The target is a Nudix hydrolase domain-containing protein from Chloroflexota.

Target sequence: MEILPSLTFTVGFITQADKVLLLLRKKSPNKGKWNGVGGHIEPGESPYRCMQREIMEETSFYVDNLHFGGILTWTGFEIECGGLYIFTSKVNSQSLIACQEGELAWHPLQFAFSDPAVVDNIHYFLPPVMSGKAAAHYHFDYLNGSIVKYENNPLPDEVDIHAPYWGGRSK

Starting minibinder sequence: PPSLESRRAALEEQLRKAQRAMARLLRRIEAGEISLEELENSAEFMLSQIDDADLRAKVAAGFDILFEAHERIARQ

The predicted pose of the binder on its target:
């Protein structure tokens, strides 16, 4: 087993039919790119509870049906190395219109899979996650802002989305 | 431990996030896109995330307004 970096973030992809809810990032990392919703895990908070909180804060959806898609780790990015938990959740069609506000928007799922305006690692991990593949470890090495190596490995046994996080926040 | 100024800034940010979420909830209520059960669960969840008593009271008052709006729309 490789030693994992600290997994200190969550990212979530809320879907309805063939659409996915994305957030246009205004701050680094990924400023100016569409990403899933999410953020830092707080001390004492599990990744699952963190994802619920971030979704509520950023979208107003309350979700209790999160599907765990795996973990993502990286090296050579703006923060150098780190990791996050990937979640998805389906919502019903009655909620679509209320989420149309500025920097939060529903996009075709194909947009998330391939459009250059979307955070680049999403092109790699989201298609297998959305196709129902088992939770996996998606690893990315970056150089000068570009992905130079991608690996898709089995999920490490120690990953527990319900275990409280007690590490400090990364920089 | 964080300074008093840092704690105040964190509470102000938490309030801004809560207000933004409640504004979205109101729009969903007005569009008929949220059940009473989801609104109740949303309130319970958001209030459970707030340790500061003054902030929790402000958010609770905000949800009282949202529940009244939901009741009004549901009667239409």
């Amino acid at each position: 087993m490789e030693i994992l970096p600290s997994l200190t973030f969550t990212v979530g992809f809320i879907t309805q039919a063939d659409k996915v809810l994305l957030l246009l990032r205004k701050k680094s990392p990924n400023k100016g790119k569409w990403n899933g919703v999410g953020g830092h895990i707080e001390p004492g908070e599990s990744p699952y509870r963190c994802m619920q909180r971030e979704i509520m804060e950023e979208t107003s959806f309350y979700v209790d049906n999160l599907h765990f898609g795996g973990i993502l780790t990286w090296t050579g990015f703006e923060i150098e190395c780190g990791g996050l938990y990937i979640f998805t959740s389906k919502v019903n069609s009655q909620s679509l219109i209320a989420c149309q506000e500025g920097e939060l928007a529903w996009h075709p799922l194909q947009f998330a899979f391939s459009d250059p305006a979307v955070v680049d690692n999403i092109h790699y991990f989201l298609p297998p996650v959305m196709s129902g593949k088992a939770a996996a470890h998606y690893h990315f090495d970056y150089l000068n802002g570009s992905i130079v190596k991608y690996e898709n490995n089995p999920l490490p046994d120690e990953v527990d989305i319900h275990a409280p996080y007690w590490g400090g926040r990364s920089k | 431990p964080p300074s008093l100024e840092s704690r105040r800034a964190a509470l102000e940010e938490q309030l801004r996030k809560a207000q933004r979420a409640m504004a979205r909830l109101l729009r969903r209520i007005e569009a008929g896109e949220i059940s009473l059960e989801e609104l109740e669960n949303s309130a319970e969840f958001m209030l459970s995330q707030i340790d500061d008593a003054d902030l929790r009271a402000k958010v609770a008052a905000g949800f009282d307004i949202l529940f009244e709006a939901h009741e009004r729309i549901a009667r239409q």

All structures and effects described here are computed, and none has been confirmed by experiment.

## Design 1: Lys17Pro/Glu38Tyr

On this prediction, Lys17Pro/Glu38Tyr would make binding much weaker. Lys17, in the binder's first helix, forms a salt bridge with target Glu57, which proline can only pack against. In the second helix, Tyr38 turns a glancing contact with target Tyr62 into packing and a backbone hydrogen bond. The lost charge pair and proline's tendency to disrupt helices probably outweigh that gain.

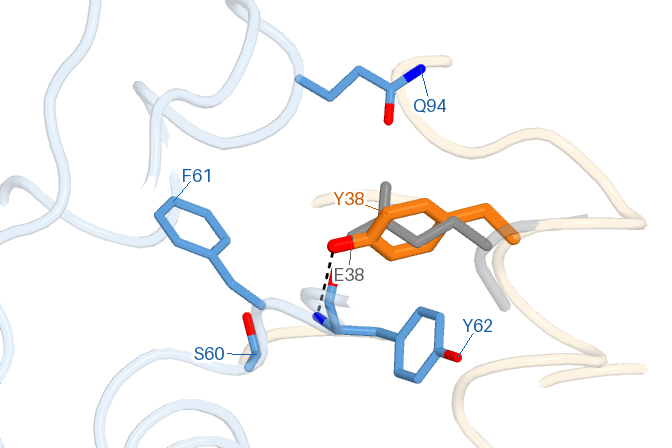
Glu38Tyr near target Ser60, Phe61 and Tyr62, with the old side chain in gray, the new one in orange and target residues in blue. In every panel, a dashed line is a polar contact in that particular model; the discussion ignores those that don't recur across predictions.

## Design 2: Glu33Gln/Ser42Met

The predicted annotation for Glu33Gln/Ser42Met is strongly affinity-reducing. In the parent sequence, loop residue Glu33 rests against target Gln94 and Ser95, while Ser42 in the second helix just reaches target Met56 and Tyr62. The variant cannot be placed reliably, so its contacts are unknown. Methionine may need more room than position 42 offers.

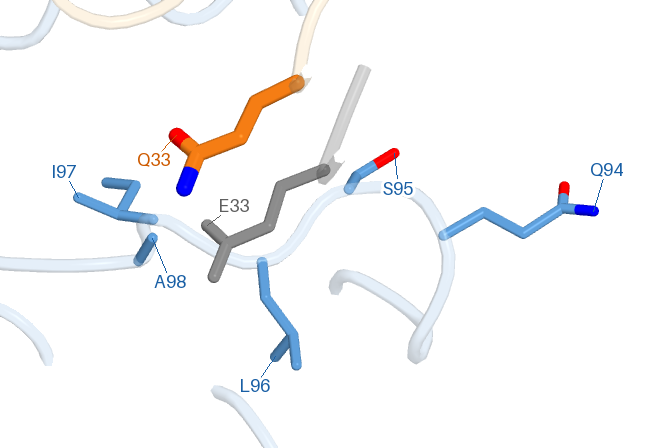
Glu33Gln beside target Gln94, Ser95 and Ile97.

## Design 3: Arg24Tyr

With Arg24Tyr in place, the binder is predicted to underperform the parent sequence. Arg24, in the first helix, hydrogen-bonds to the backbone of target Glu58, packs against Thr59 and Ser60, and pairs with Glu101. Tyrosine lies against target Glu58, Ser60 and Ile97 but keeps neither polar interaction. A rigid ring may fit this site less well than a long, flexible chain.

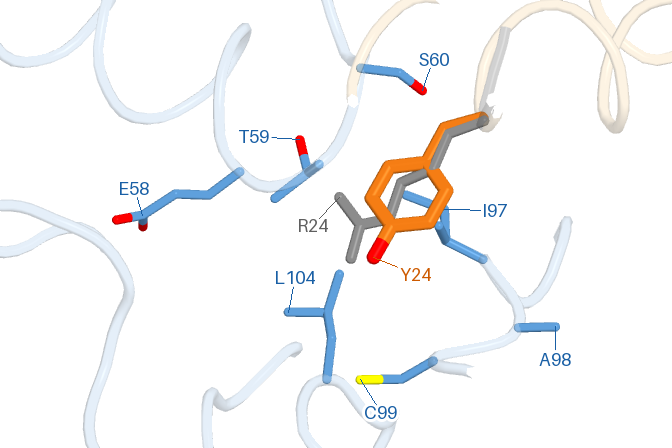
Arg24Tyr among target Glu58, Thr59, Ser60 and Ile97.

## Design 4: Ser42Tyr/Phe45Gln

Ser42Tyr/Phe45Gln would make binding far weaker, according to the prediction. Phe45, in the binder's second helix, covers target Arg49, Gln52, Arg53, Met56 and Tyr62. Glutamine removes that broad nonpolar face, while tyrosine adds bulk at neighboring position 42. Either could explain why no dependable binding mode emerges.

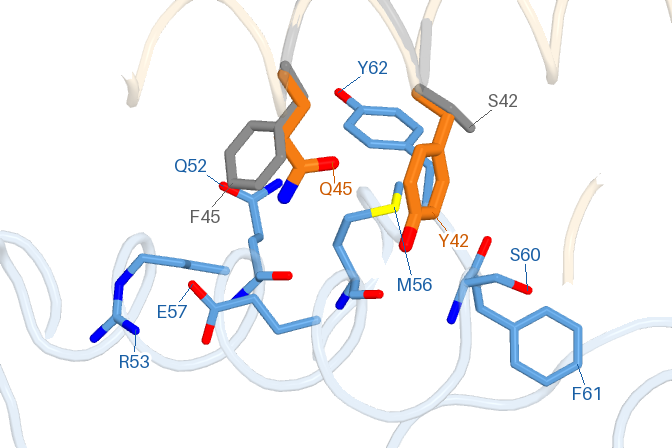
Ser42Tyr/Phe45Gln laid onto the earlier pose, near target Gln52, Arg53, Met56 and Tyr62.

## Design 5: Lys17Glu/Glu33Gly

Lys17Glu/Glu33Gly is annotated as sharply affinity-reducing in the prediction. Binder position 17 loses its salt bridge with target Glu57, and position 33 loses its packing against target Gln94 and Ser95. Neither new residue holds a contact, and the binder sits differently. Repulsion between Glu17 and target Glu57 is a plausible cause, though glycine may also loosen the binder's loop.

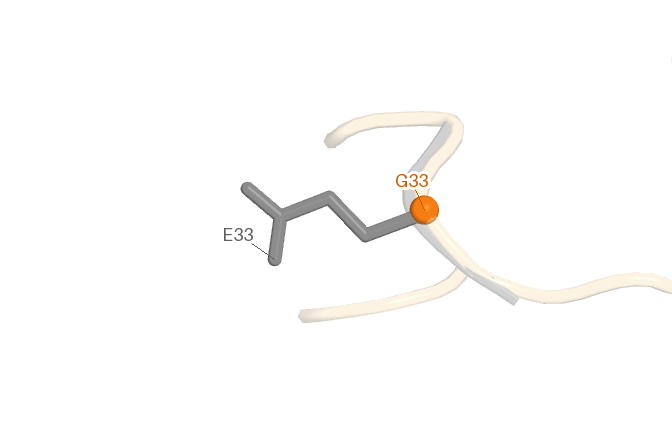
Glu33Gly, with the old binder laid onto the new pose and no target residue close enough to draw.

## Design 6: Gln49Leu

With Gln49Leu in place, the binder outperforms the parent sequence in the prediction. Both residues pack against target Arg53 from the second helix, so the gain involves no new partner. Arginine has a hydrocarbon stem beneath its charged tip, and leucine probably suits that stem better than a polar amide does. Gln49Leu joins the parent sequence.

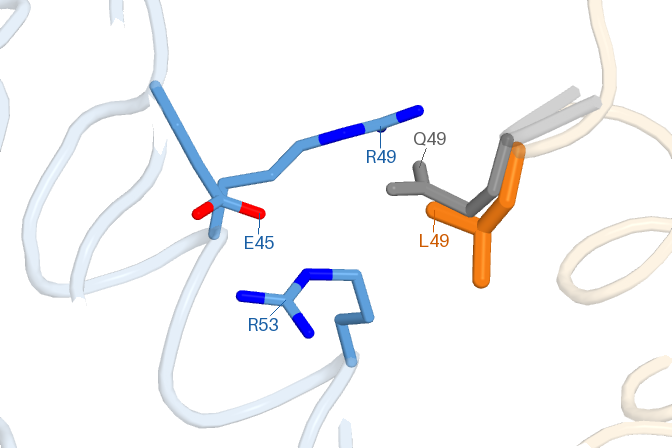
Gln49Leu beside target Glu45, Arg49 and Arg53.

## Design 7: Arg27His/Ser42Asp

On this prediction, Arg27His/Ser42Asp would weaken binding greatly. Arg27, in the first helix, normally forms a salt bridge with target Glu101, and Ser42 lightly touches target Met56, Ser60 and Tyr62. The variant's placement is too uncertain to assign contacts. Histidine is shorter than arginine and mostly neutral, and aspartate may be costly to bury beside methionine and tyrosine.

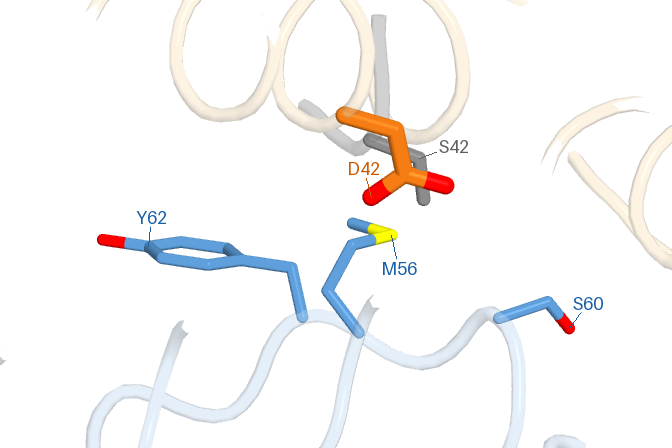
Ser42Asp near target Met56, Ser60 and Tyr62.

## Design 8: Arg27His/Ser48Gln

The computed annotation for Arg27His/Ser48Gln is affinity-reducing. His27 packs against target Ala98 in place of the Glu101 salt bridge. In the second helix, Gln48 only brushes target Arg49, to which serine was hydrogen-bonded. Binder Phe45 gains contact with that arginine, apparently too little compensation. Design 7 shares Arg27His and falls further, which points to Ser42Asp as an added burden there.

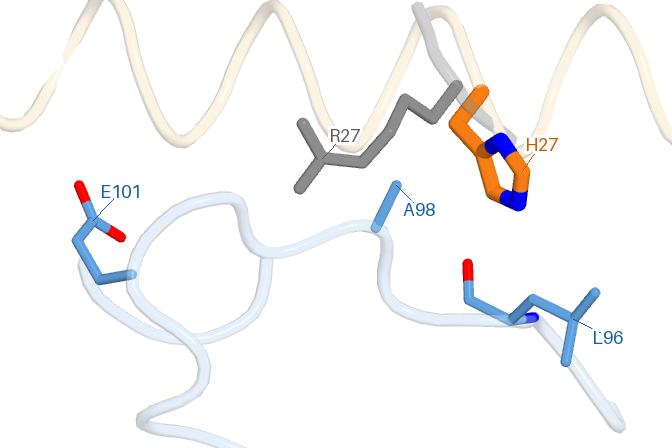
Arg27His near target Leu96, Ala98 and Glu101.

## Design 9: Asn41Met/Phe45Ile

With Asn41Met/Phe45Ile in place, the binder is predicted to fall far below the parent sequence. Met41, in the second helix, still packs against target Tyr62, and Ile45 keeps phenylalanine's partners while adding target Arg49. New contacts include a salt bridge from binder Glu44 to that arginine, but binder Arg28 and Ser48 lose hydrogen bonds to target Ser60 and Arg49, respectively. The contacts alone do not explain so large a drop; branched isoleucine may be a poor replacement for a flat ring.

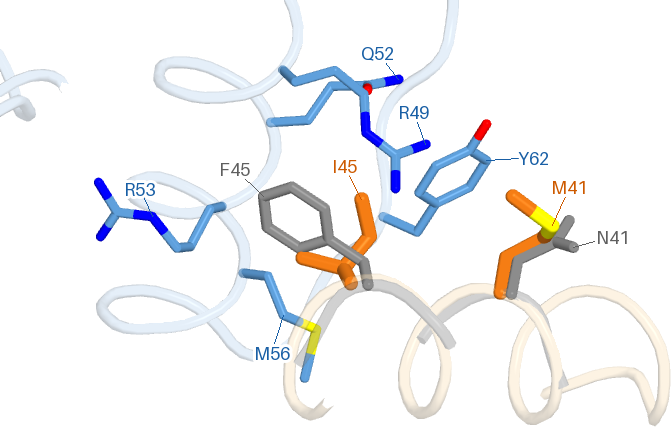
Asn41Met/Phe45Ile near target Arg49, Arg53, Met56 and Tyr62, with the old binder laid onto the new pose.

## Design 10: Lys17Ile/Ala21Leu

Lys17Ile/Ala21Leu would make binding weaker on this prediction. Ile17 touches target Glu57 without a salt bridge. One helical turn along, Leu21 packs against target Met56 and Ser60, which alanine scarcely reaches, but binder Met46 loses its contact with Met56. The missing charge, crowding by leucine, or both could be responsible.

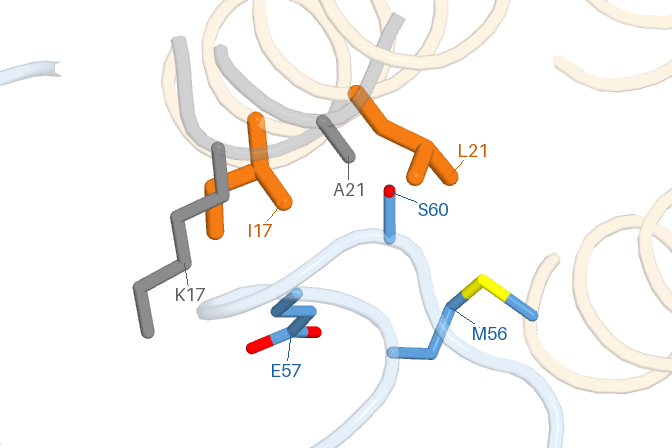
Lys17Ile/Ala21Leu facing target Met56, Glu57 and Ser60.

## Design 11: Ala21Val/Glu33Gln

The predicted annotation for Ala21Val/Glu33Gln is affinity-enhancing. Val21 packs against target Met56, Glu57 and Ser60, and binder Met46 keeps its contact, although binder Arg24 loses touch with target Thr59. Gln33 rests on target Ser95 as glutamate did. Valine filling a small gap is the likelier benefit, but neither substitution is tested alone. The tolerance of Gln33 also casts suspicion on Ser42Met in design 2. Both substitutions enter the parent sequence.

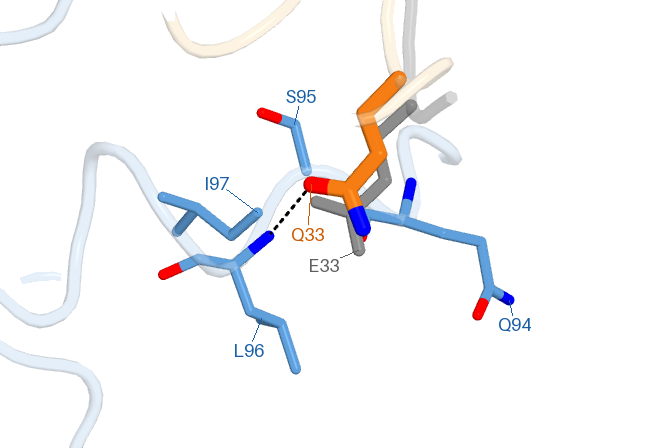
Glu33Gln beside target Gln94, Ser95, Leu96 and Ile97.

## Design 12: Lys17Gln/Arg28Lys

With Lys17Gln/Arg28Lys in place, the binder is expected to underperform the parent sequence. Gln17 escapes lysine's proximity to the like-charged target Arg53 but gives up the Glu57 salt bridge. Arg28, in the first helix, hydrogen-bonds to the side chain and backbone of target Ser60 and packs against Phe61 and Ala98. Lys28 instead bonds to the backbone of target Thr59, Ser60 and Ser95, and nearby contacts rearrange. New hydrogen bonds apparently fail to replace the lost salt bridge and packing.

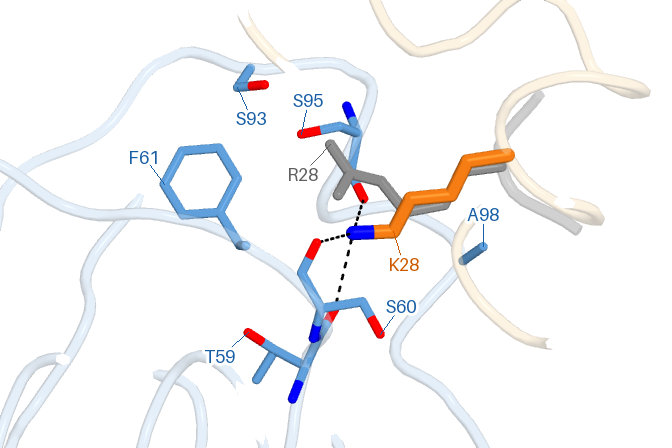
Arg28Lys among target Thr59, Ser60, Phe61, Ser95 and Ala98.

## Design 13: Ile73His

On this prediction, Ile73His would leave binding about the same. Position 73, in the binder's third helix, makes no lasting target contact with either side chain. Binder Arg28 and Gln33 lose their packing against target Ala98 and Ser95, respectively, suggesting that these contacts contribute little. The parent sequence keeps Ile73.

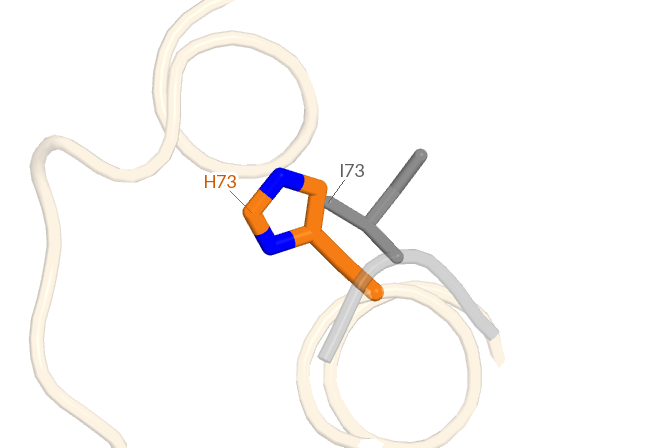
Ile73His, with no target residue close enough to draw.

## Design 14: Ser6Ala

The computed annotation for Ser6Ala is affinity-neutral. Neither residue engages the target from this early position in the first helix. Alanine generally favors helices, but that brings no evident benefit here, and Ser6 stays.

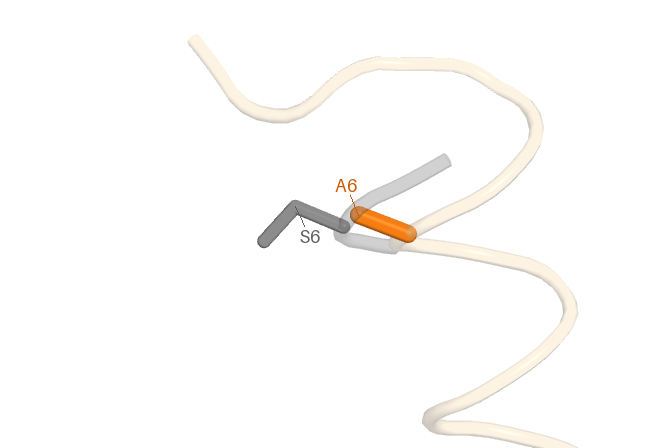
Ser6Ala, with no target residue within drawing range.

## Design 15: Arg24Met/Asn41Lys

With Arg24Met/Asn41Lys in place, the binder is predicted to outperform the parent sequence. Met24 trades arginine's hydrogen bonds to the backbone of target Glu57 and Glu58 for packing along Glu58, Thr59 and Ser60. Lys41 keeps asparagine's contact with target Tyr62 and adds a salt bridge to Asp64, while binder Arg28 loses contact with target Ala98. Methionine's flexible fit and the new charge pair could both help, and their shares cannot be separated. Both are carried forward.

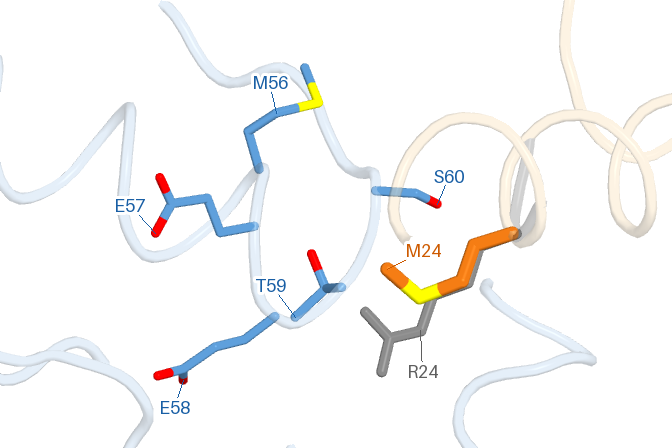
Arg24Met beside target Glu57, Glu58, Thr59 and Ser60.

## Design 16: Met24Tyr/Leu49Phe

Met24Tyr/Leu49Phe would make binding weaker, by this prediction. Tyr24 keeps target Ser60 but leaves Glu58 and Thr59 for Cys99 and Gln100. Phe49 packs against target Arg53 just as leucine does. The result agrees with design 3 in suggesting that tyrosine suits position 24 poorly, while the effect of Phe49 remains unresolved.

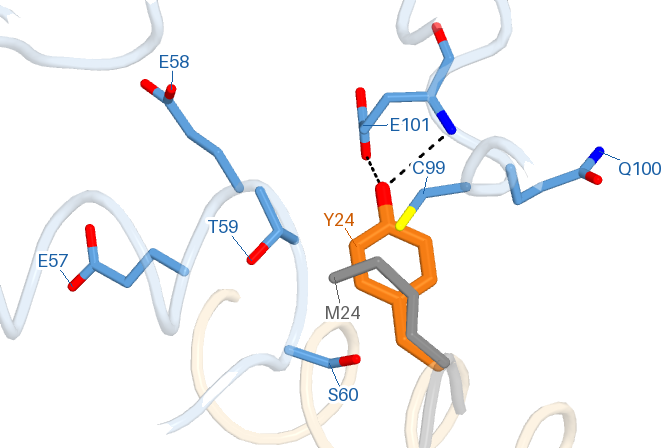
Met24Tyr near target Glu58, Thr59, Ser60, Cys99 and Gln100.

## Design 17: Ile34Leu

The predicted annotation for Ile34Leu is affinity-neutral. Ile34, in the binder's loop, has no persistent target contact, and leucine only grazes target Ser95. Such a conservative exchange at the edge of the interface probably buries little extra surface. It is not retained.

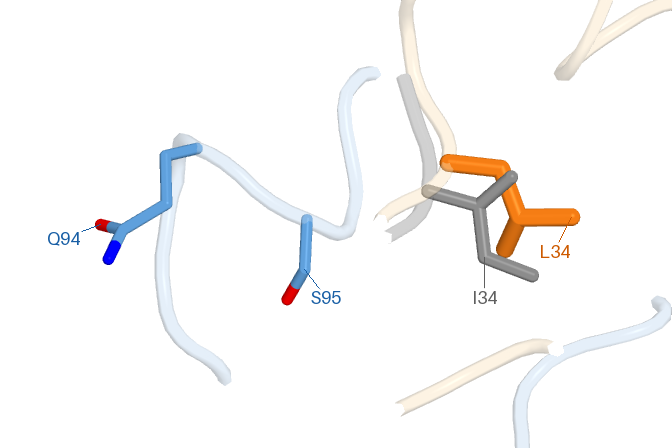
Ile34Leu near target Gln94 and Ser95.

## What the predictions favor

Design 15 is the best overall, carrying Ala21Val/Arg24Met/Glu33Gln/Asn41Lys/Gln49Leu. Its interface is modelled with confidence, and it is predicted to bind far better than the starting minibinder.

Final sequence: PPSLESRRAALEEQLRKAQRVMAMLLRRIEAGQISLEELEKSAEFMLSLIDDADLRAKVAAGFDILFEAHERIARQ

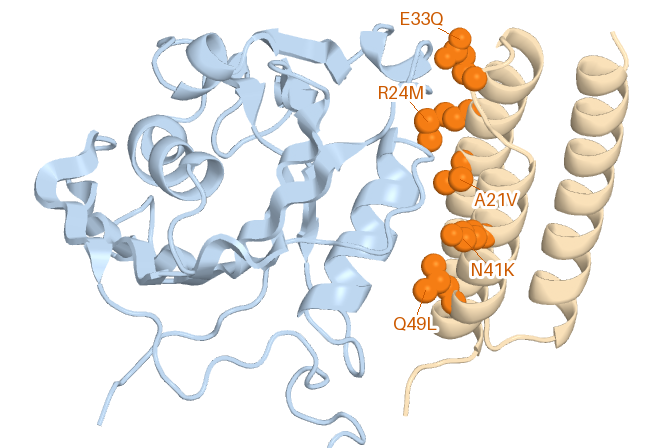
The whole final complex, with the target in pale blue, the binder in pale orange and side chains that differ from the start as orange spheres.

The predictions favor nonpolar packing along the target helix that carries Arg53 and Met56, and into the loop that follows. Binder Phe45 spans target Gln52, Arg53, Met56 and Tyr62, supported by Met46 on Met56 and Leu49 on Arg53. From the binder's first helix, compact Val21, flexible Met24 and Leu25 gather around target Ser60. Leu49 is the only gain shown by a single substitution.

Around this core, the favored binder offers long, positive side chains to the target's acids: Lys17 to Glu57, Arg27 to Glu101 and Lys41 to Asp64. Binder Arg28 and Ser48 add hydrogen bonds to target Ser60 and Arg49, respectively, and position 42 appears best left as a small serine.

The predictions disfavor tyrosine at binder position 24, larger or charged residues at 42, and replacing Lys17, Arg27 or Phe45, although most of that evidence comes from paired substitutions. The changes tried at positions 6, 34 and 73, which make little or no contact with the target, offer no predicted gain.